# Mutating a minibinder against RNA 2',3'-cyclic phosphodiesterase

The target was RNA 2',3'-cyclic phosphodiesterase from Thermoproteota.

Target sequence: MVGRLARLRDSIAHTGVPMKTVEDENFHITLRFIGEVSEPVAAEIGERLASIRFERFRIELRGLGAFPRPDRPRVVWVGVGGGAGELRRIRDEVERILTSMGFSPEKQEFHPHVTLARIKGARNLPALVKLLREMGDVEVGSVEVSSIRLKQSILTRQGPIYKTLYEVKAASSGRV

Starting binder sequence: QPEPMDDEDQARDYVRRYGPMPLRMTDAQLAAFIAEAAPLKSEAEKRAIFAEIKEAMDRGELSRIYLIQIPLGPR

Modelled complex:
């Protein structure tokens, strides 16, 4: 899967539009942004996340899109087709945990996606807009979801670096 | 209806609105963070990242954001 995402990202970069690309090791789907919290609060979040139960499932990565819109791309991403419902269920459990701890509800509608690149300038932008239009239904492939992670992120000039603080693994279903 | 944002944009917007929490890491803590967060970077790249983050921390401009994610790569 990472190789397919990387090839699509590289095709986007080859348009010549100034951009910052996401590195292979950093491809992910964000379920919930949290913000800055103290280390004790982060630890409590990790402990409460342990209550989340889910079975391994597959998601279908498909559709090249952009925020705010494909005709004005600032963030270029791949969407989720199949499996989005289970992602939403897990995100809703995460949301319930966070709001029970006093966090404000997430204002942004849940739109699961994999960021490939962030646009930094307007040179050759019409070529990117054309590519986004042509690849709105591209099928990238399926991937298994087997864990969710609480991450720490520090922004650098080349993009964020991420450290995993806590992981919730899917229930084993490997009995044949 | 707010425009959708990716998590990097949410982080920048958050810091703009609320300001960074003061974050102090020792040199050893920062080096350990980088080793875990960027294991595939060269030693030269890790040194550059260290210097950048150290400078931001010394200016009181460093933020450490938390998120919940599904990994699609090896990390």

All structures and binding effects described here were predicted by computer, and none was measured experimentally.

Mutant 1. The way I read the prediction, P71N was a gain for binding. The proline, at the end of the binder's strand, had rested against target R149. Asparagine kept that contact and added hydrogen bonds to target R149 and K151. A polar amide probably suited these basic neighbours better than proline's hydrocarbon ring. The P71N design became the incumbent, the design to beat.

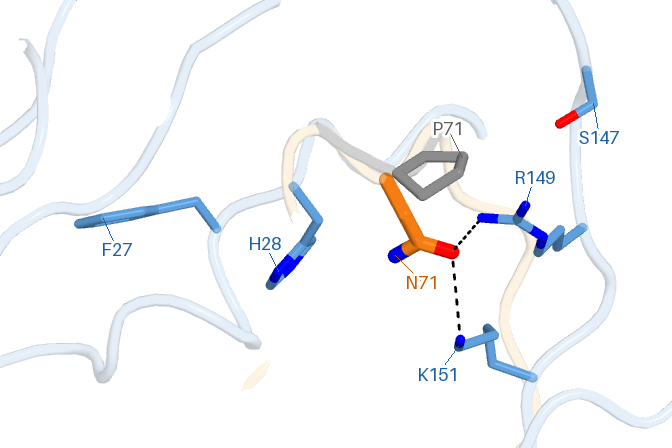
P71N beside target R149 and K151, with the old side chain in gray, the new one in orange and target residues in blue. The close-ups each come from a single predicted structure, whose polar contacts are dashed; some don't hold up in repeat predictions, and the text doesn't count them.

Mutant 2. The binder bearing P2E, R64K and I65Y underperformed the incumbent in predicted binding. Near the binder's N-terminus, glutamate lost the proline's faint contact with target K107 and Q108. On the strand, K64 stayed against target Q152 and I154 but lacked arginine's salt bridge to E39, while Y65 added contacts with target S153 and L155. The blame could not be assigned to any one mutation, and the set was dropped.

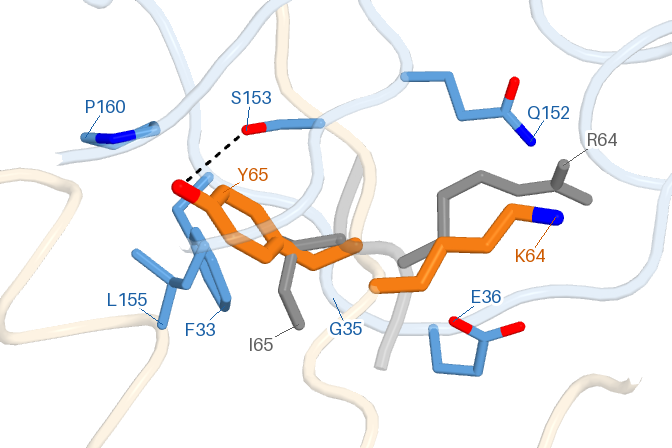
I65Y and R64K with target F33, Q152, S153 and L155.

Mutant 3. Introduced together, R12F, Y14Q and L67F compromised the modelled affinity. In the binder's first helix, F12 still touched target L155, and Q14 kept a hydrogen bond to the backbone of target E36 but lost the tyrosine's packing there. On the strand, F67 lay against target S153 in place of K151. Either packing change might have mattered, but neither was tested alone.

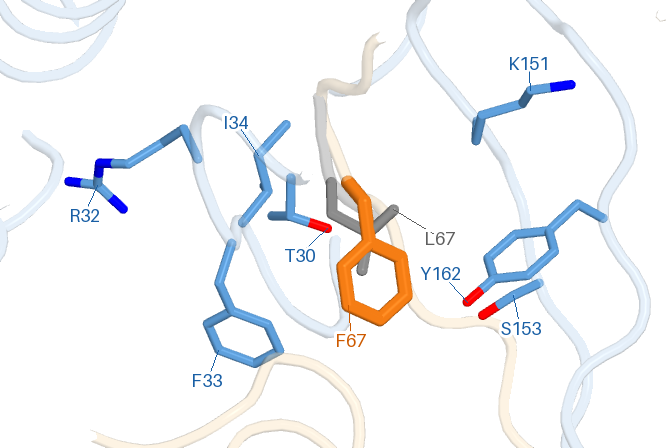
L67F among target F33, K151, S153 and Y162.

Mutant 4. As I saw it, the combination of M21Q, L40K and I65Y was a non-event for predicted binding. In the binder's loops, Q21 lost contact with target V37 and a backbone hydrogen bond to target E36, and K40 only grazed target E25. The larger Y65 again reached target S153 and L155. Gains and losses may have cancelled, or each may have been minor. The incumbent stayed.

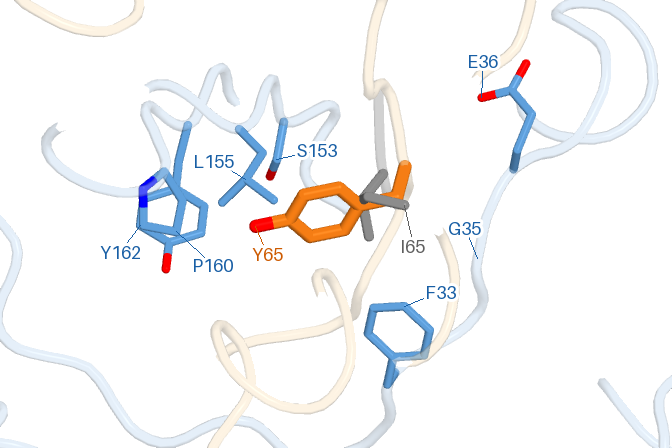
I65Y with target F33, G35, S153 and L155.

Mutant 5. The binder carrying P20R was predicted to bind less well than the incumbent. This loop proline had only brushed target E36, and arginine found no lasting partner, so the contacts did little to explain the result. Proline restricts the backbone, and it may have helped hold the loop in a useful shape.

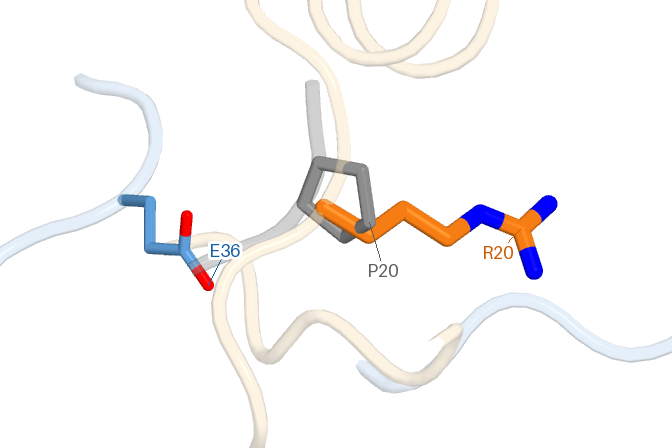
P20R near target E36.

Mutant 6. Placed in the binder's first helix, E8D weakened the computed affinity. Aspartate preserved the salt bridge to target R118 and the contact with P160, but no longer touched target L155. Since the charge was unchanged, glutamate's extra methylene and the reach it provided were the likely difference.

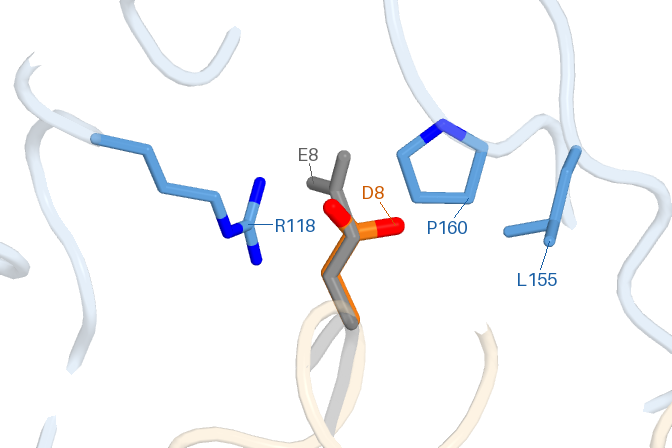
E8D with target R118, L155 and P160.

Mutant 7. By my reading, D6L, I53H and L67M together were a predicted loss for binding. Leucine at binder loop position 6 gave up the salt bridge to target R118 and the contact with V75. In the third helix, H53 left target I154 and hydrogen-bonded to target E36, while M67 on the strand kept only its backbone pairing with target K151. The whole binder also shifted on the target, which made individual effects hard to separate.

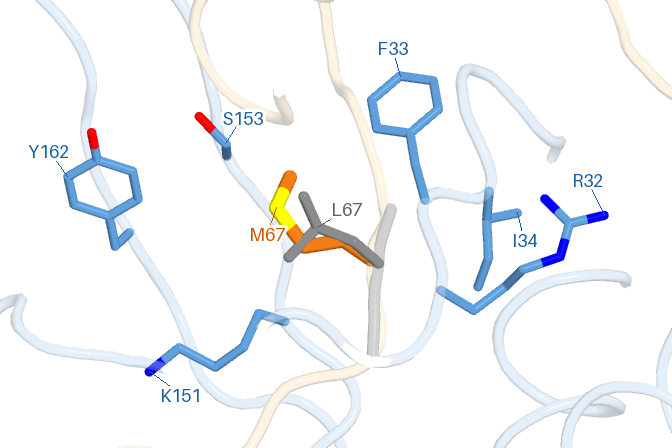
L67M with target F33, K151 and Y162.

Mutant 8. The binder with A38G, L40I and L67F fell short of the incumbent in modelled binding. In the loop after the second helix, G38 lost a marginal contact with target I161, and I40 still met target E25. F67 again traded packing on target K151 for S153. Every mutant that replaced binder L67 had now fared worse, hinting that leucine fitted this spot, although each carried other mutations too.

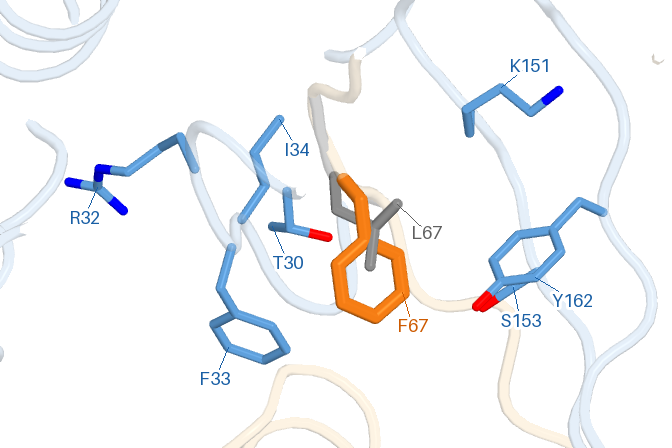
L67F alongside target F33, K151, S153 and Y162.

Mutant 9. Introduced as a set, D9W, P20K and R64H lowered the expected affinity. In the first helix, W9 leaned on target R74 but could not replace aspartate's salt bridge to R118. On the strand, H64 hydrogen-bonded to target Q152 and lost target E39 and I154. Binder K20 remained at the fringe of target E36. Removing the proline was one plausible cause, given P20R, and removing the acid was another.

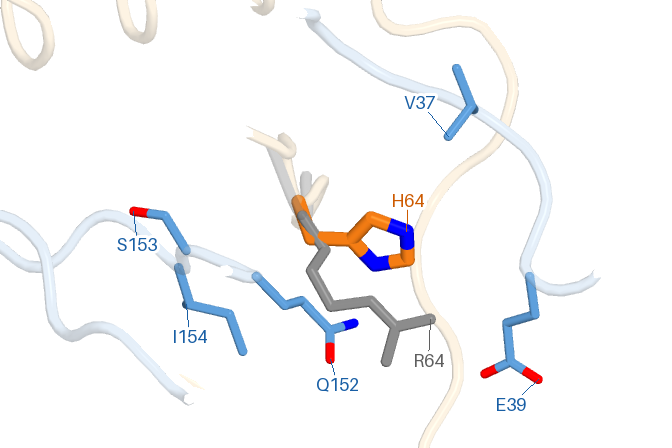
R64H with target E39, Q152 and I154.

Mutant 10. To my eye, R64D made no real difference to predicted binding. Reversing the charge at this strand position removed the salt bridge to target E39 and the packing on I154, while aspartate formed a hydrogen bond to target Q152. The salt bridge therefore looked dispensable, making its loss a weak explanation for mutants 2 and 9. The incumbent still carried only P71N.

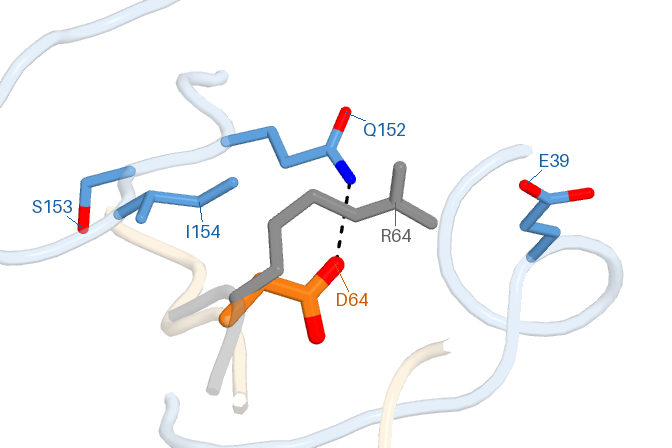
R64D near target E39, Q152 and I154.

Mutant 11. The binder bearing V15F, R64K and I65Y outperformed the incumbent in predicted binding. In the first helix, F15 reached target L155, where valine had made no stable contact. Y65 added packing on target S153 and L155, and K64 paired with target E36 in place of E39. Mutant 2 had shared both strand mutations, so the difference lay in adding F15, keeping P2, or both. More aromatic surface around target L155 may have helped. All three mutations were carried forward.

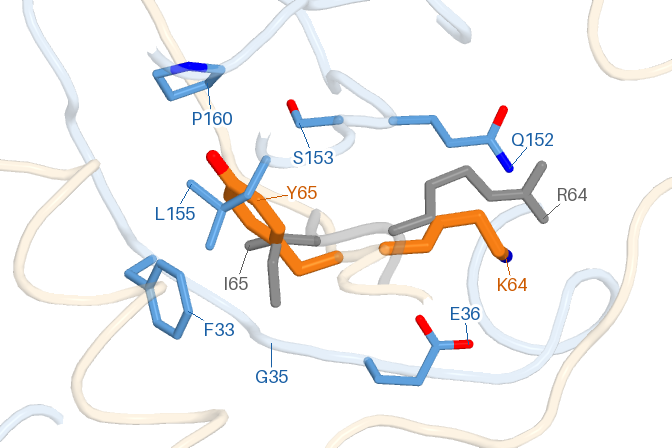
I65Y and R64K with target F33, E36, Q152, S153 and L155.

Mutant 12. Introduced into the new incumbent, R12A compromised the computed affinity. Alanine removed a positive charge that had sat close to target R118, but it also gave up packing on target L155 and a hydrogen bond to the backbone of target T156. Those contacts from the first helix apparently outweighed any repulsion.

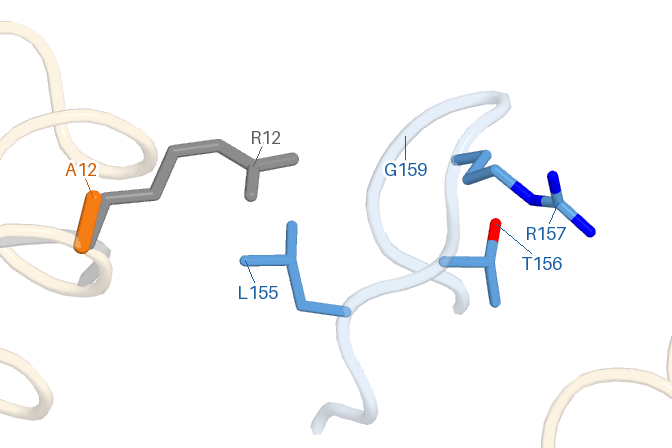
R12A with target L155 and T156.

Mutant 13. The way I saw it, A11V was a loss for modelled binding. This first-helix alanine had nestled against target F33 and L155, and valine retained only F33. Next door, binder R12 lost its hydrogen bond to target T156. Although other contacts appeared, the branched side chain may have been too bulky here, and valine is also less comfortable in a helix.

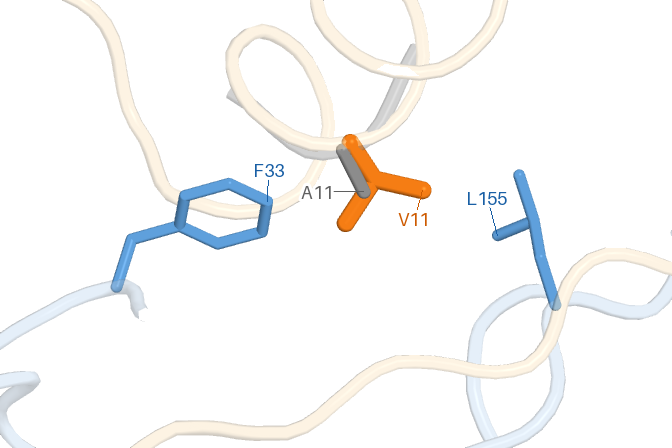
A11V beside target F33 and L155.

Mutant 14. The binder bearing N71Q was predicted to perform like the incumbent. Glutamine preserved the hydrogen bonds to target R149 and K151, though binder Q69 and I70 shed some contacts. The end of the strand seemed to accept an amide of either length, and asparagine was retained.

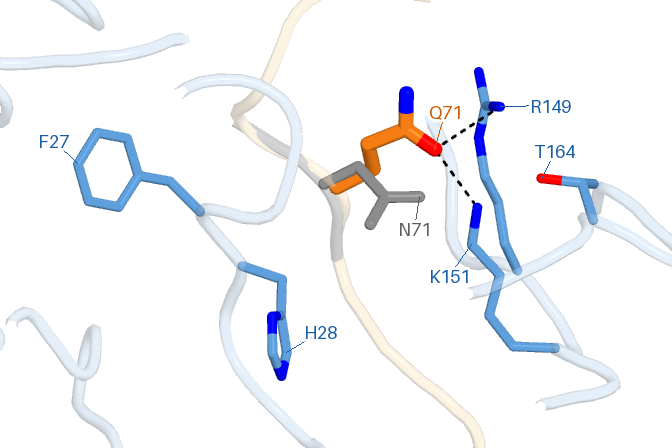
N71Q with target R149 and K151.

Mutant 15. Placed in the loop before the binder's strand, S63E improved the predicted affinity. Like serine, glutamate lay against target L155 and paired with its backbone, so the local contacts did not explain the gain. Elsewhere, binder K64 switched its salt bridge from target E36 to E39, while binder F15 and M21 picked up contacts with target E36. The benefit may thus have been indirect. S63E was kept.

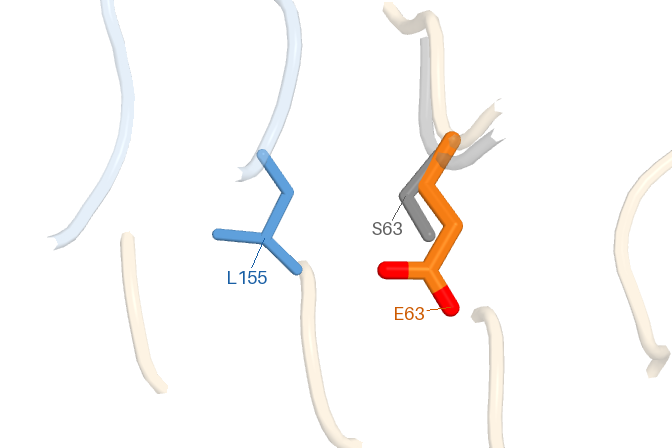
S63E next to target L155.

The best design overall was mutant 15, which combined V15F, S63E, R64K, I65Y and P71N. It was predicted to bind far better than the starting design, with a confidently modelled interface.

Final binder sequence: QPEPMDDEDQARDYFRRYGPMPLRMTDAQLAAFIAEAAPLKSEAEKRAIFAEIKEAMDRGELEKYYLIQINLGPR

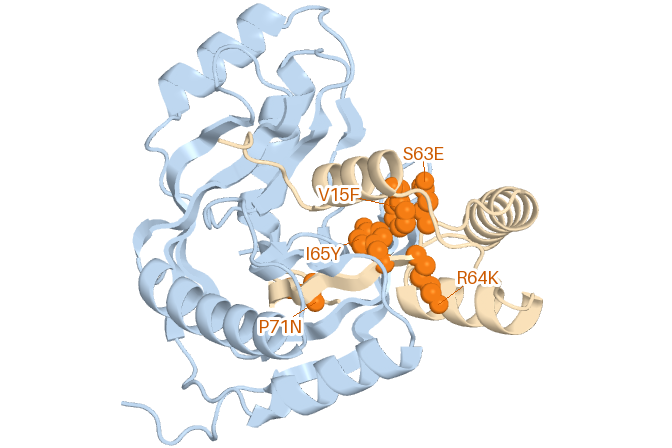
The final complex, with the target in pale blue, the binder in pale orange and side chains that differ from the start as orange spheres.

So what did this target want? The predictions favored a binder strand, residues 64 to 71, whose backbone paired with target I29 to G35 on one side and R149 to S153 on the other. Binder Y66, I68 and I70 supplied hydrophobic packing, though they were never varied. An amide suited position 71, leucine looked safest at 67, and position 64 tolerated a charge reversal. Just before the strand, glutamate was preferred to serine at 63.

In and around the binder's first helix, the predictions favored acids at 6, 8 and 9 facing target R118, with the cleanest evidence for glutamate's length at 8. Near target L155, they preferred a small alanine at binder position 11 and a long arginine at 12. Aromatics at 15 and 65 belonged to the best design, but improved it only as part of a set.

The single changes to avoid, according to the predictions, were shortening binder E8 or R12, enlarging A11 to valine, and swapping P20 for arginine, even though that proline hardly met the target.